# A minibinder for a Pleomorphomonas phage tail assembly chaperone

The starting design was a 79-residue helical minibinder, modelled against a phage tail assembly chaperone from an unclassified Pleomorphomonas, or possibly one domain of it. All structures and binding effects here are computed predictions, and experiments might show something different.

Target sequence: MSPGLHLYFDAFADLDKDRPIGLGGIGAIPFTSIDAYARRLGIDAPDDFRMFMQLIQHMDAVLIDDFRRRRPPEK

Starting design: SYILSPETLRKVFSLAIEVAKELGASDETIRILEELSEIIQKNGITMTLEEVIEIFRKVDSGASLEELAEILAEKKKAQ

The predicted pose of the binder on its target:
Amino acid sequence: MSPGLHLYFDAFADLDKDRPIGLGGIGAIPFTSIDAYARRLGIDAPDDFRMFMQLIQHMDAVLIDDFRRRRPPEK
Amino acid sequence: SYILSPETLRKVFSLAIEVAKELGASDETIRILEELSEIIQKNGITMTLEEVIEIFRKVDSGASLEELAEILAEKKKAQ
Repeated sequence: MSPGLHLYFDAFADLDKDRPIGLGGIGAIPFTSIDAYARRLGIDAPDDFRMFMQLIQHMDAVLIDDFRRRRPPEK
Repeated sequence: SYILSPETLRKVFSLAIEVAKELGASDETIRILEELSEIIQKNGITMTLEEVIEIFRKVDSGASLEELAEILAEKKKAQ
């Protein structure tokens, strides 16, 4: 029962909601959030967690870069 | 503000290809992801993160390139 490709991106979508966002702009998803999410998924082995964390953080960097390069339209 | 540009989608699909390789995905699956990325770029398609994840679910379920390309064509038509 191997996880599919979408699992990592589902996790990112959930974690995206936990990032600090405010007047100073968009912040990175906290390590503590990534750790807690991995524990809920049963990702316990150190190598498995490292892979999970690196994928989340890479996607996070992509979205942060996108956000900073574009300005959202006003409501 | 959750709508991803074609440039950002290229990066997302590149990461997805790396993840798929780590998971041992077939050469066909990798080729499908590469083809989808090219269609997105050629057509200037934008999608939300949620829409991208749905595409990845369909890839995981074995959807054909033809089915996935049709989905992308519908998104282009809607924008």

The binder sat on the target mainly through its first and third helices. Val12, Leu15, Ala16, Val19 and Leu23 of helix 1 covered a hydrophobic patch formed by target Leu5, Tyr8, Phe9, Leu55 and Met59. In helix 3, binder Ile53 and Phe56 met target Phe9, Arg57 formed a salt bridge with target Asp10, and Asp60 hydrogen-bonded to target Leu5 and His6. The binder's N-terminal end made polar contacts with target Asp65, Asp66, Arg69 and Arg70.

## F56W/R57S

The F56W/R57S variant had much lower predicted affinity than the starting design, which was retained. In binder helix 3, Trp56 kept target Leu5 and Phe9 but lost the contact Phe56 had made with His6. Ser57 still touched target His6 but, being short and uncharged, gave up the salt bridge to Asp10. Either change could have been costly.

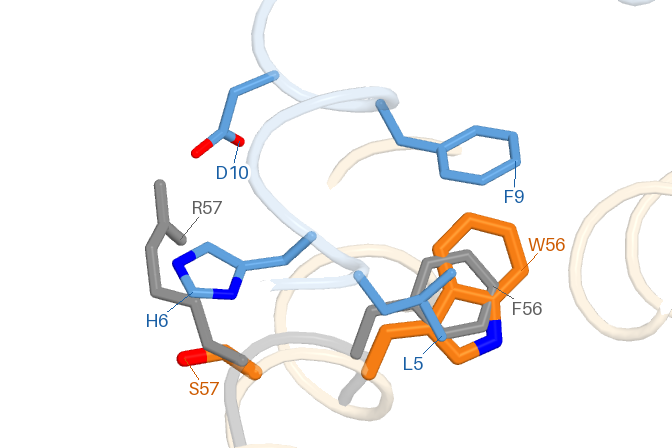
F56W/R57S beside target Leu5, His6, Phe9 and Asp10, with old side chains gray, new ones orange and target residues blue. Throughout, dashed lines are the polar contacts of just the one model drawn; some don't hold up in repeat predictions, and the text doesn't count them.

## V19L/E22R

Predicted affinity after V19L/E22R stood above that of the starting design, and this variant became the best design so far. In binder helix 1, Leu19 kept valine's contacts with target Leu5, Tyr8 and Leu55 and also reached Met51. Arg22 lay against target Met51, as glutamate had, and added a hydrogen bond to Gln54. Longer side chains may have filled this edge of the interface better.

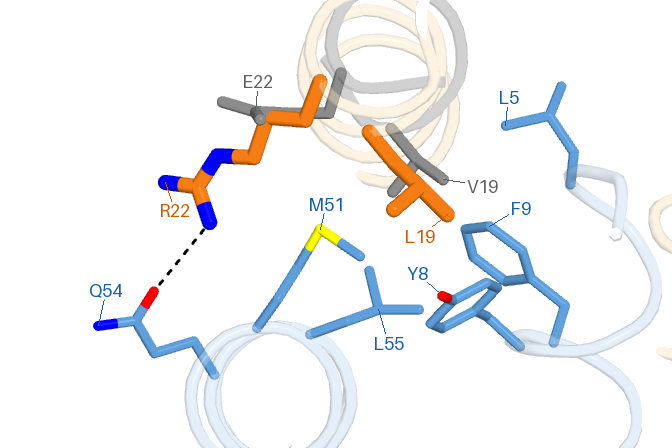
V19L/E22R with target Leu5, Tyr8, Phe9, Met51, Gln54 and Leu55.

## E7D/A20N

Carrying E7D/A20N, the binder was predicted to bind much less readily than the best design so far. Binder Glu7 had formed a salt bridge with target Arg69, which the shorter aspartate only grazed. Binder Asn20, like alanine, hardly met target Leu5, so the lost charge pair was the more visible cost.

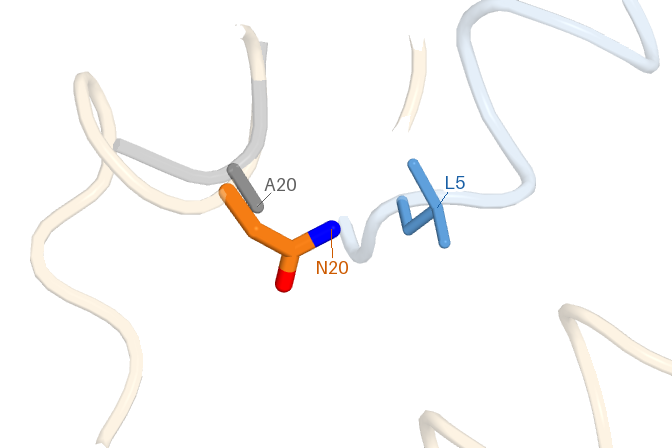
A20N near target Leu5.

## Y2F/F56L

With Y2F/F56L, the modelled grip was worse than that of the best design so far. In the binder's N-terminal loop, Tyr2 had hydrogen-bonded to target Asp66 and rested on Arg70, whereas Phe2, lacking the hydroxyl, lay against Phe67. Binder Leu56 kept target His6 and Phe9 but no longer covered Leu5.

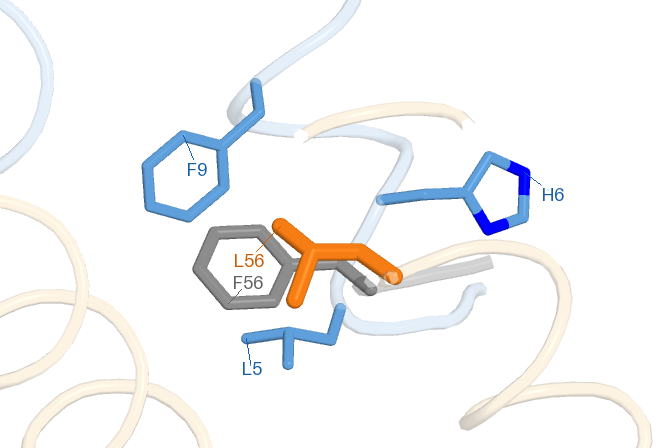
F56L with target Leu5, His6 and Phe9.

## L4I/L33I

L4I/L33I sharply lowered predicted affinity relative to the best design so far. Binder Ile4 settled against target Leu63, which leucine had only brushed. In binder helix 2, however, Ile33 largely lost leucine's contact with target Leu5. Branching close to the backbone may have suited that site poorly.

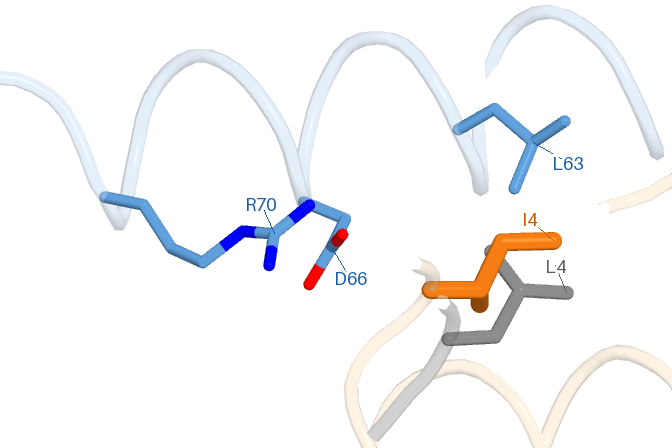
L4I near target Leu63, Asp66 and Arg70.

## K11F/F56V

Computed affinity after K11F/F56V fell far below that of the best design so far. Binder Phe11 stayed on target Val62 and removed a positive charge near Arg69, but sacrificed lysine's salt bridge to Asp65. Binder Val56 still touched target Leu5, His6 and Phe9, though with a much smaller side chain. Binder Val12 also lost target Met59.

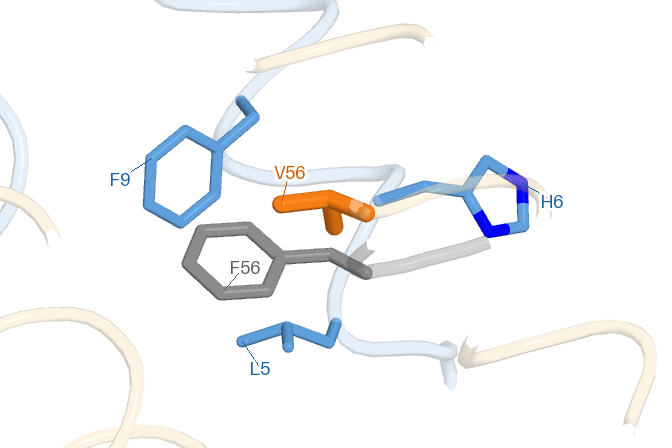
F56V with target Leu5, His6 and Phe9.

## E7Y/L23E

The E7Y/L23E variant was expected to bind less readily than the best design so far. Binder Tyr7 leaned on target Arg69 in place of the salt bridge. Binder Glu23 traded leucine's hydrophobic contact with target Tyr8 for hydrogen bonds to Ser2 and Tyr8, which may not have repaid the cost of partly burying a charge.

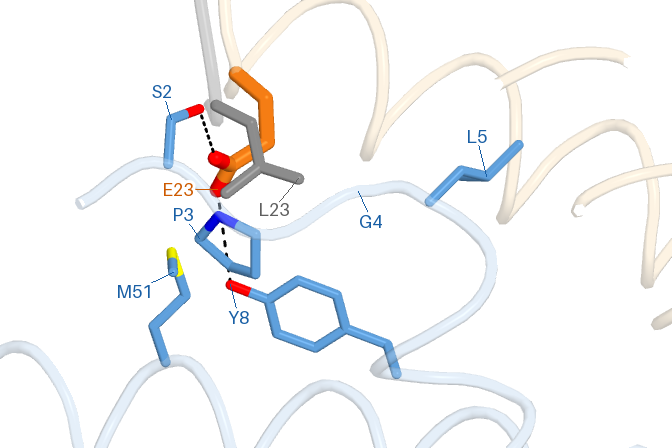
L23E with target Ser2, Pro3, Gly4, Leu5, Tyr8 and Met51.

## A20S/I53L

With A20S/I53L, the binder held the target less well in the model than the best design so far did. Binder Ser20 remained at the fringe of target Leu5. Binder Leu53 kept target Phe9 but lost Asp10, and nearby Phe56 lost target His6, suggesting that helix 3 was sensitive to side-chain shape.

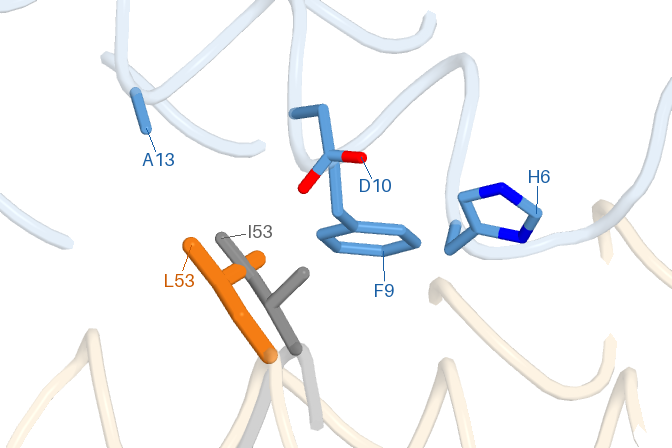
I53L with target His6, Phe9, Asp10 and Ala13.

## R22H/D60A

Relative to the best design so far, R22H/D60A greatly reduced predicted affinity. Binder His22 kept target Met51 but not the hydrogen bond to Gln54. Binder Asp60 had bonded to the backbone of target Leu5 and His6 and to the His6 side chain, while alanine could only touch these residues. A carboxylate suits the exposed backbone amides at the start of a helix, so its removal was a plausible cause.

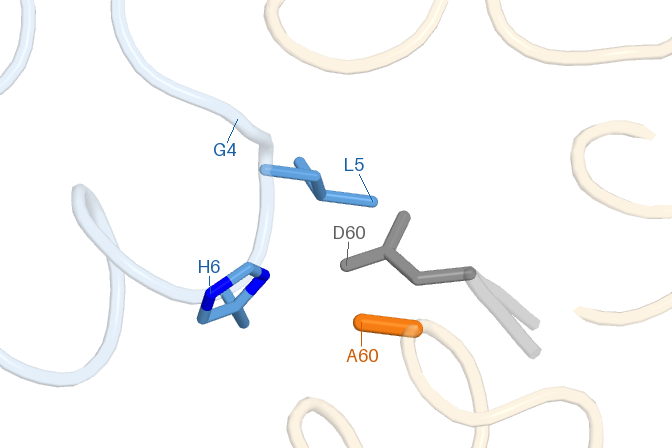
D60A with target Gly4, Leu5 and His6.

## L15H/A16H

Modelled affinity after L15H/A16H stood far below that of the best design so far. Binder His15 kept leucine's contacts with target His58 and Met59, and His16 touched target Leu5 as well as Phe9. Polar rings probably fitted this hydrophobic center poorly. Elsewhere, binder Lys11 lost its salt bridge and Leu33 lost target Leu5.

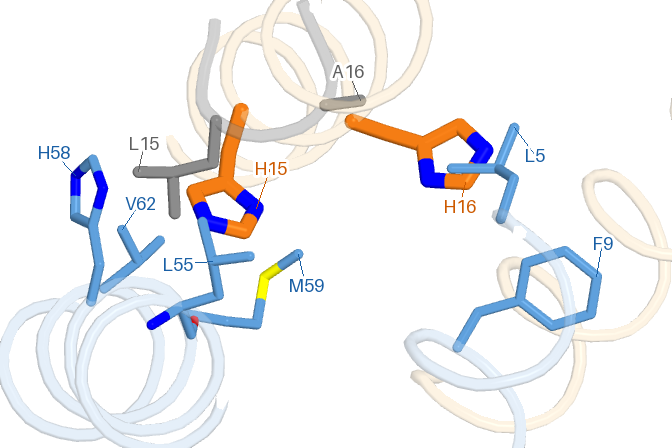
L15H/A16H with target Leu5, Phe9, Leu55, His58, Met59 and Val62.

## F56I/D60L

Bearing F56I/D60L, the binder was predicted to bind far less readily than the best design so far. It could not be placed reliably on the target, so its new contacts were unknown. The substitutions removed both the aromatic ring and the carboxylate that had engaged target Leu5 and His6.

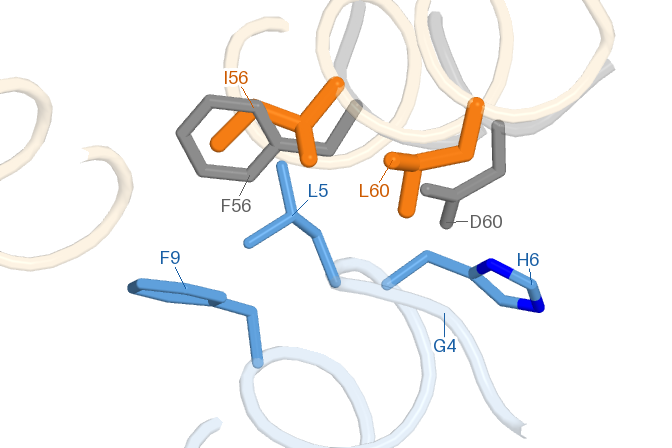
D60L and F56I, laid onto the earlier design's pose, with target Gly4, Leu5, His6 and Phe9.

## L4M/L19I

With L4M/L19I, the predicted grip was weaker than that of the best design so far. Binder Met4, like leucine, only skimmed target Asp66 and Arg70. Binder Ile19 gained target Phe9 but lost Met51, hinting that leucine's reach toward Met51 mattered.

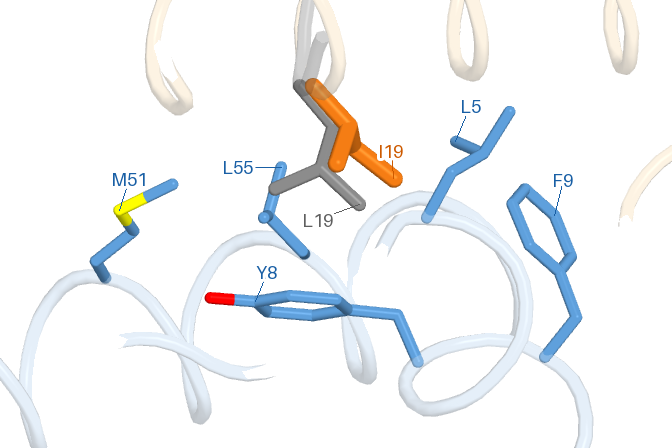
L19I with target Leu5, Tyr8, Phe9, Met51 and Leu55.

## L4W/I53Y

L4W/I53Y lowered computed affinity by a wide margin against the best design so far. Binder Trp4 reached target Met59, and Tyr53 touched target Phe9 and Ala13 and hydrogen-bonded to their backbone. However, position 53 lost target Asp10, and binder Leu49 lost target Phe12. The larger ring may have disturbed the seating of helix 3.

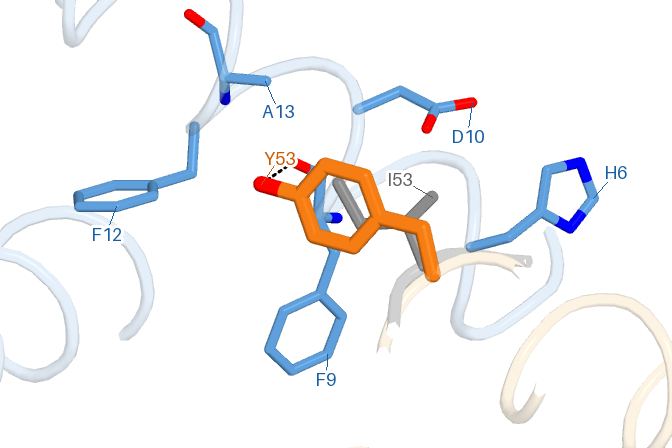
I53Y with target His6, Phe9, Asp10, Phe12 and Ala13.

## L19V/L23E

Predicted affinity after L19V/L23E was far below that of the best design so far. Returning binder position 19 to valine removed its contact with target Met51. Binder Glu23 touched and hydrogen-bonded to target Tyr8, but again put a charge beside the hydrophobic patch.

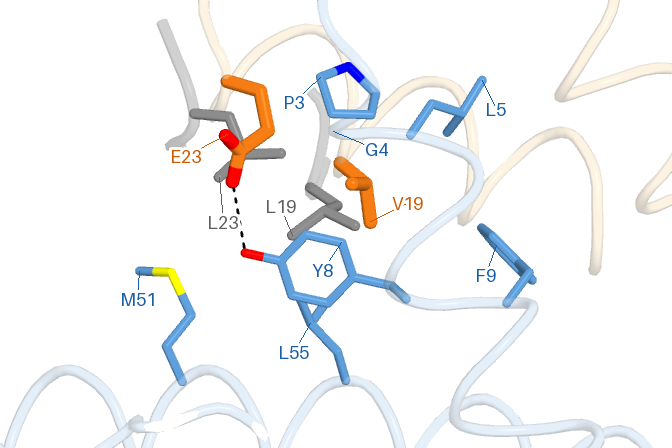
L19V/L23E with target Pro3, Gly4, Leu5, Tyr8, Phe9, Met51 and Leu55.

## L4F/E18G

With L4F/E18G in place, the binder was predicted to bind more readily, and this variant became the best design so far. In the binder's loop, Phe4 only brushed target Asp66 and Arg70, much as leucine had. Neither Glu18 nor Gly18 in helix 1 made lasting contact with the target. The contacts did not explain the gain.

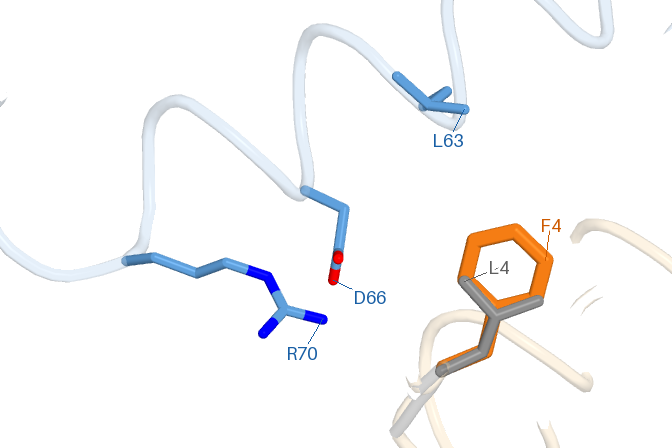
L4F near target Leu63, Asp66 and Arg70.

## L19V/R22Q

With L19V/R22Q, the modelled hold on the target was weaker than that of the best design so far. Binder Val19 again fell short of target Met51. Binder Gln22 touched Met51 just as arginine did, whose hydrogen bond to target Gln54 was already absent in the parent design. That left position 19 as the likelier cause.

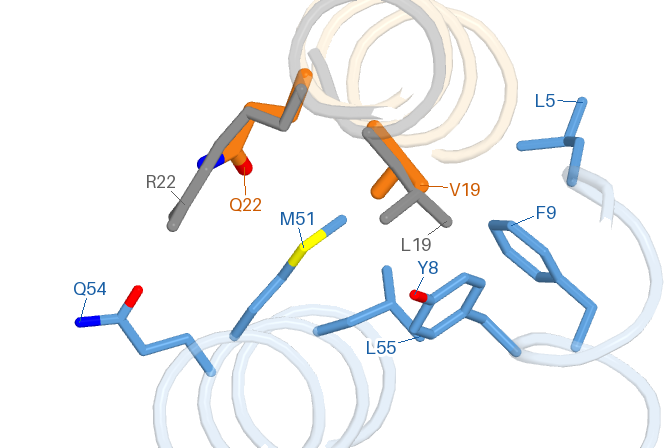
L19V/R22Q with target Leu5, Tyr8, Phe9, Met51, Gln54 and Leu55.

## L33E/I53Q

Compared with the best design so far, L33E/I53Q had greatly reduced predicted affinity. Binder Glu33 still touched target Leu5, while Gln53 stayed on target Phe9 and hydrogen-bonded to Asp10. Both put polar groups against hydrophobic side chains, a probable penalty. Binder Leu15 and Leu19 also lost target Met59 and Leu5, respectively.

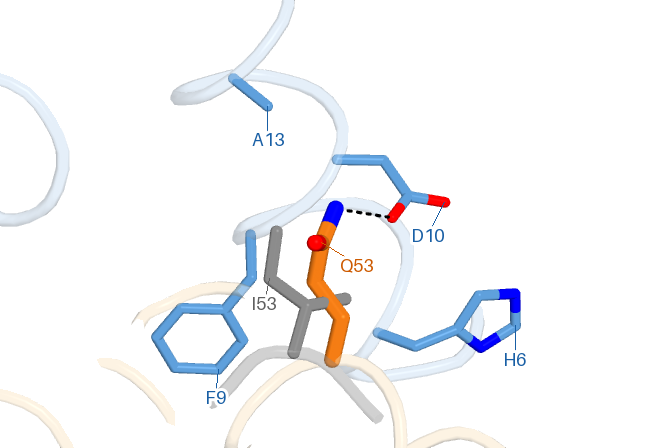
I53Q with target His6, Phe9, Asp10 and Ala13.

## R22F/D60T

Computed affinity after R22F/D60T stood far below that of the best design so far. Binder Phe22 preserved the contact with target Met51. Binder Thr60 kept a hydrogen bond to target His6 but lost Gly4 and the backbone bonds to Leu5 and His6, suggesting that a hydroxyl could not replace the carboxylate.

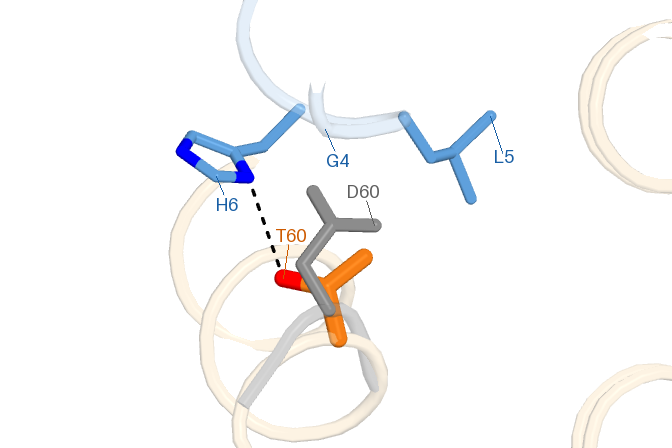
D60T with target Gly4, Leu5 and His6.

## The resulting design

The best design overall carried V19L/E22R and L4F/E18G. Its interface was modelled with confidence, and its predicted binding was far better than that of the starting design.

Final sequence: SYIFSPETLRKVFSLAIGLAKRLGASDETIRILEELSEIIQKNGITMTLEEVIEIFRKVDSGASLEELAEILAEKKKAQ

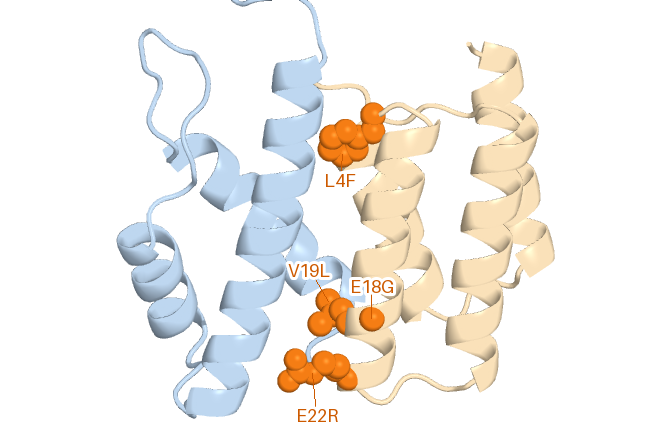
The final complex, with the target pale blue, the binder pale orange and side chains that differ from the start as orange spheres.

## What this target wants from a binder

Substitutions were always made in pairs, so preferences at single positions were inferred. The predictions favored hydrophobic cover over target Leu5, Tyr8, Phe9, Met51, Leu55 and Met59, supplied by binder Val12, Leu15, Ala16, Leu19, Leu23, Leu33, Ile53 and Phe56. Shape appeared to matter: leucine at 19 reached target Met51 where valine and isoleucine did not, and every variant that replaced Ile53 or Phe56 fared worse.

Around that patch, the predictions favored Asp60 against the backbone of target Leu5 and His6, Arg57 paired with target Asp10, and Tyr2 bonded to target Asp66. Arg22 and Phe4 belonged to improved variants, although their own contributions were unresolved. The models argued against putting polar or charged side chains on the hydrophobic patch, shortening Glu7, and removing the carboxylate at position 60. New hydrogen bonds were no guarantee of better predicted binding when they came at the expense of hydrophobic fit.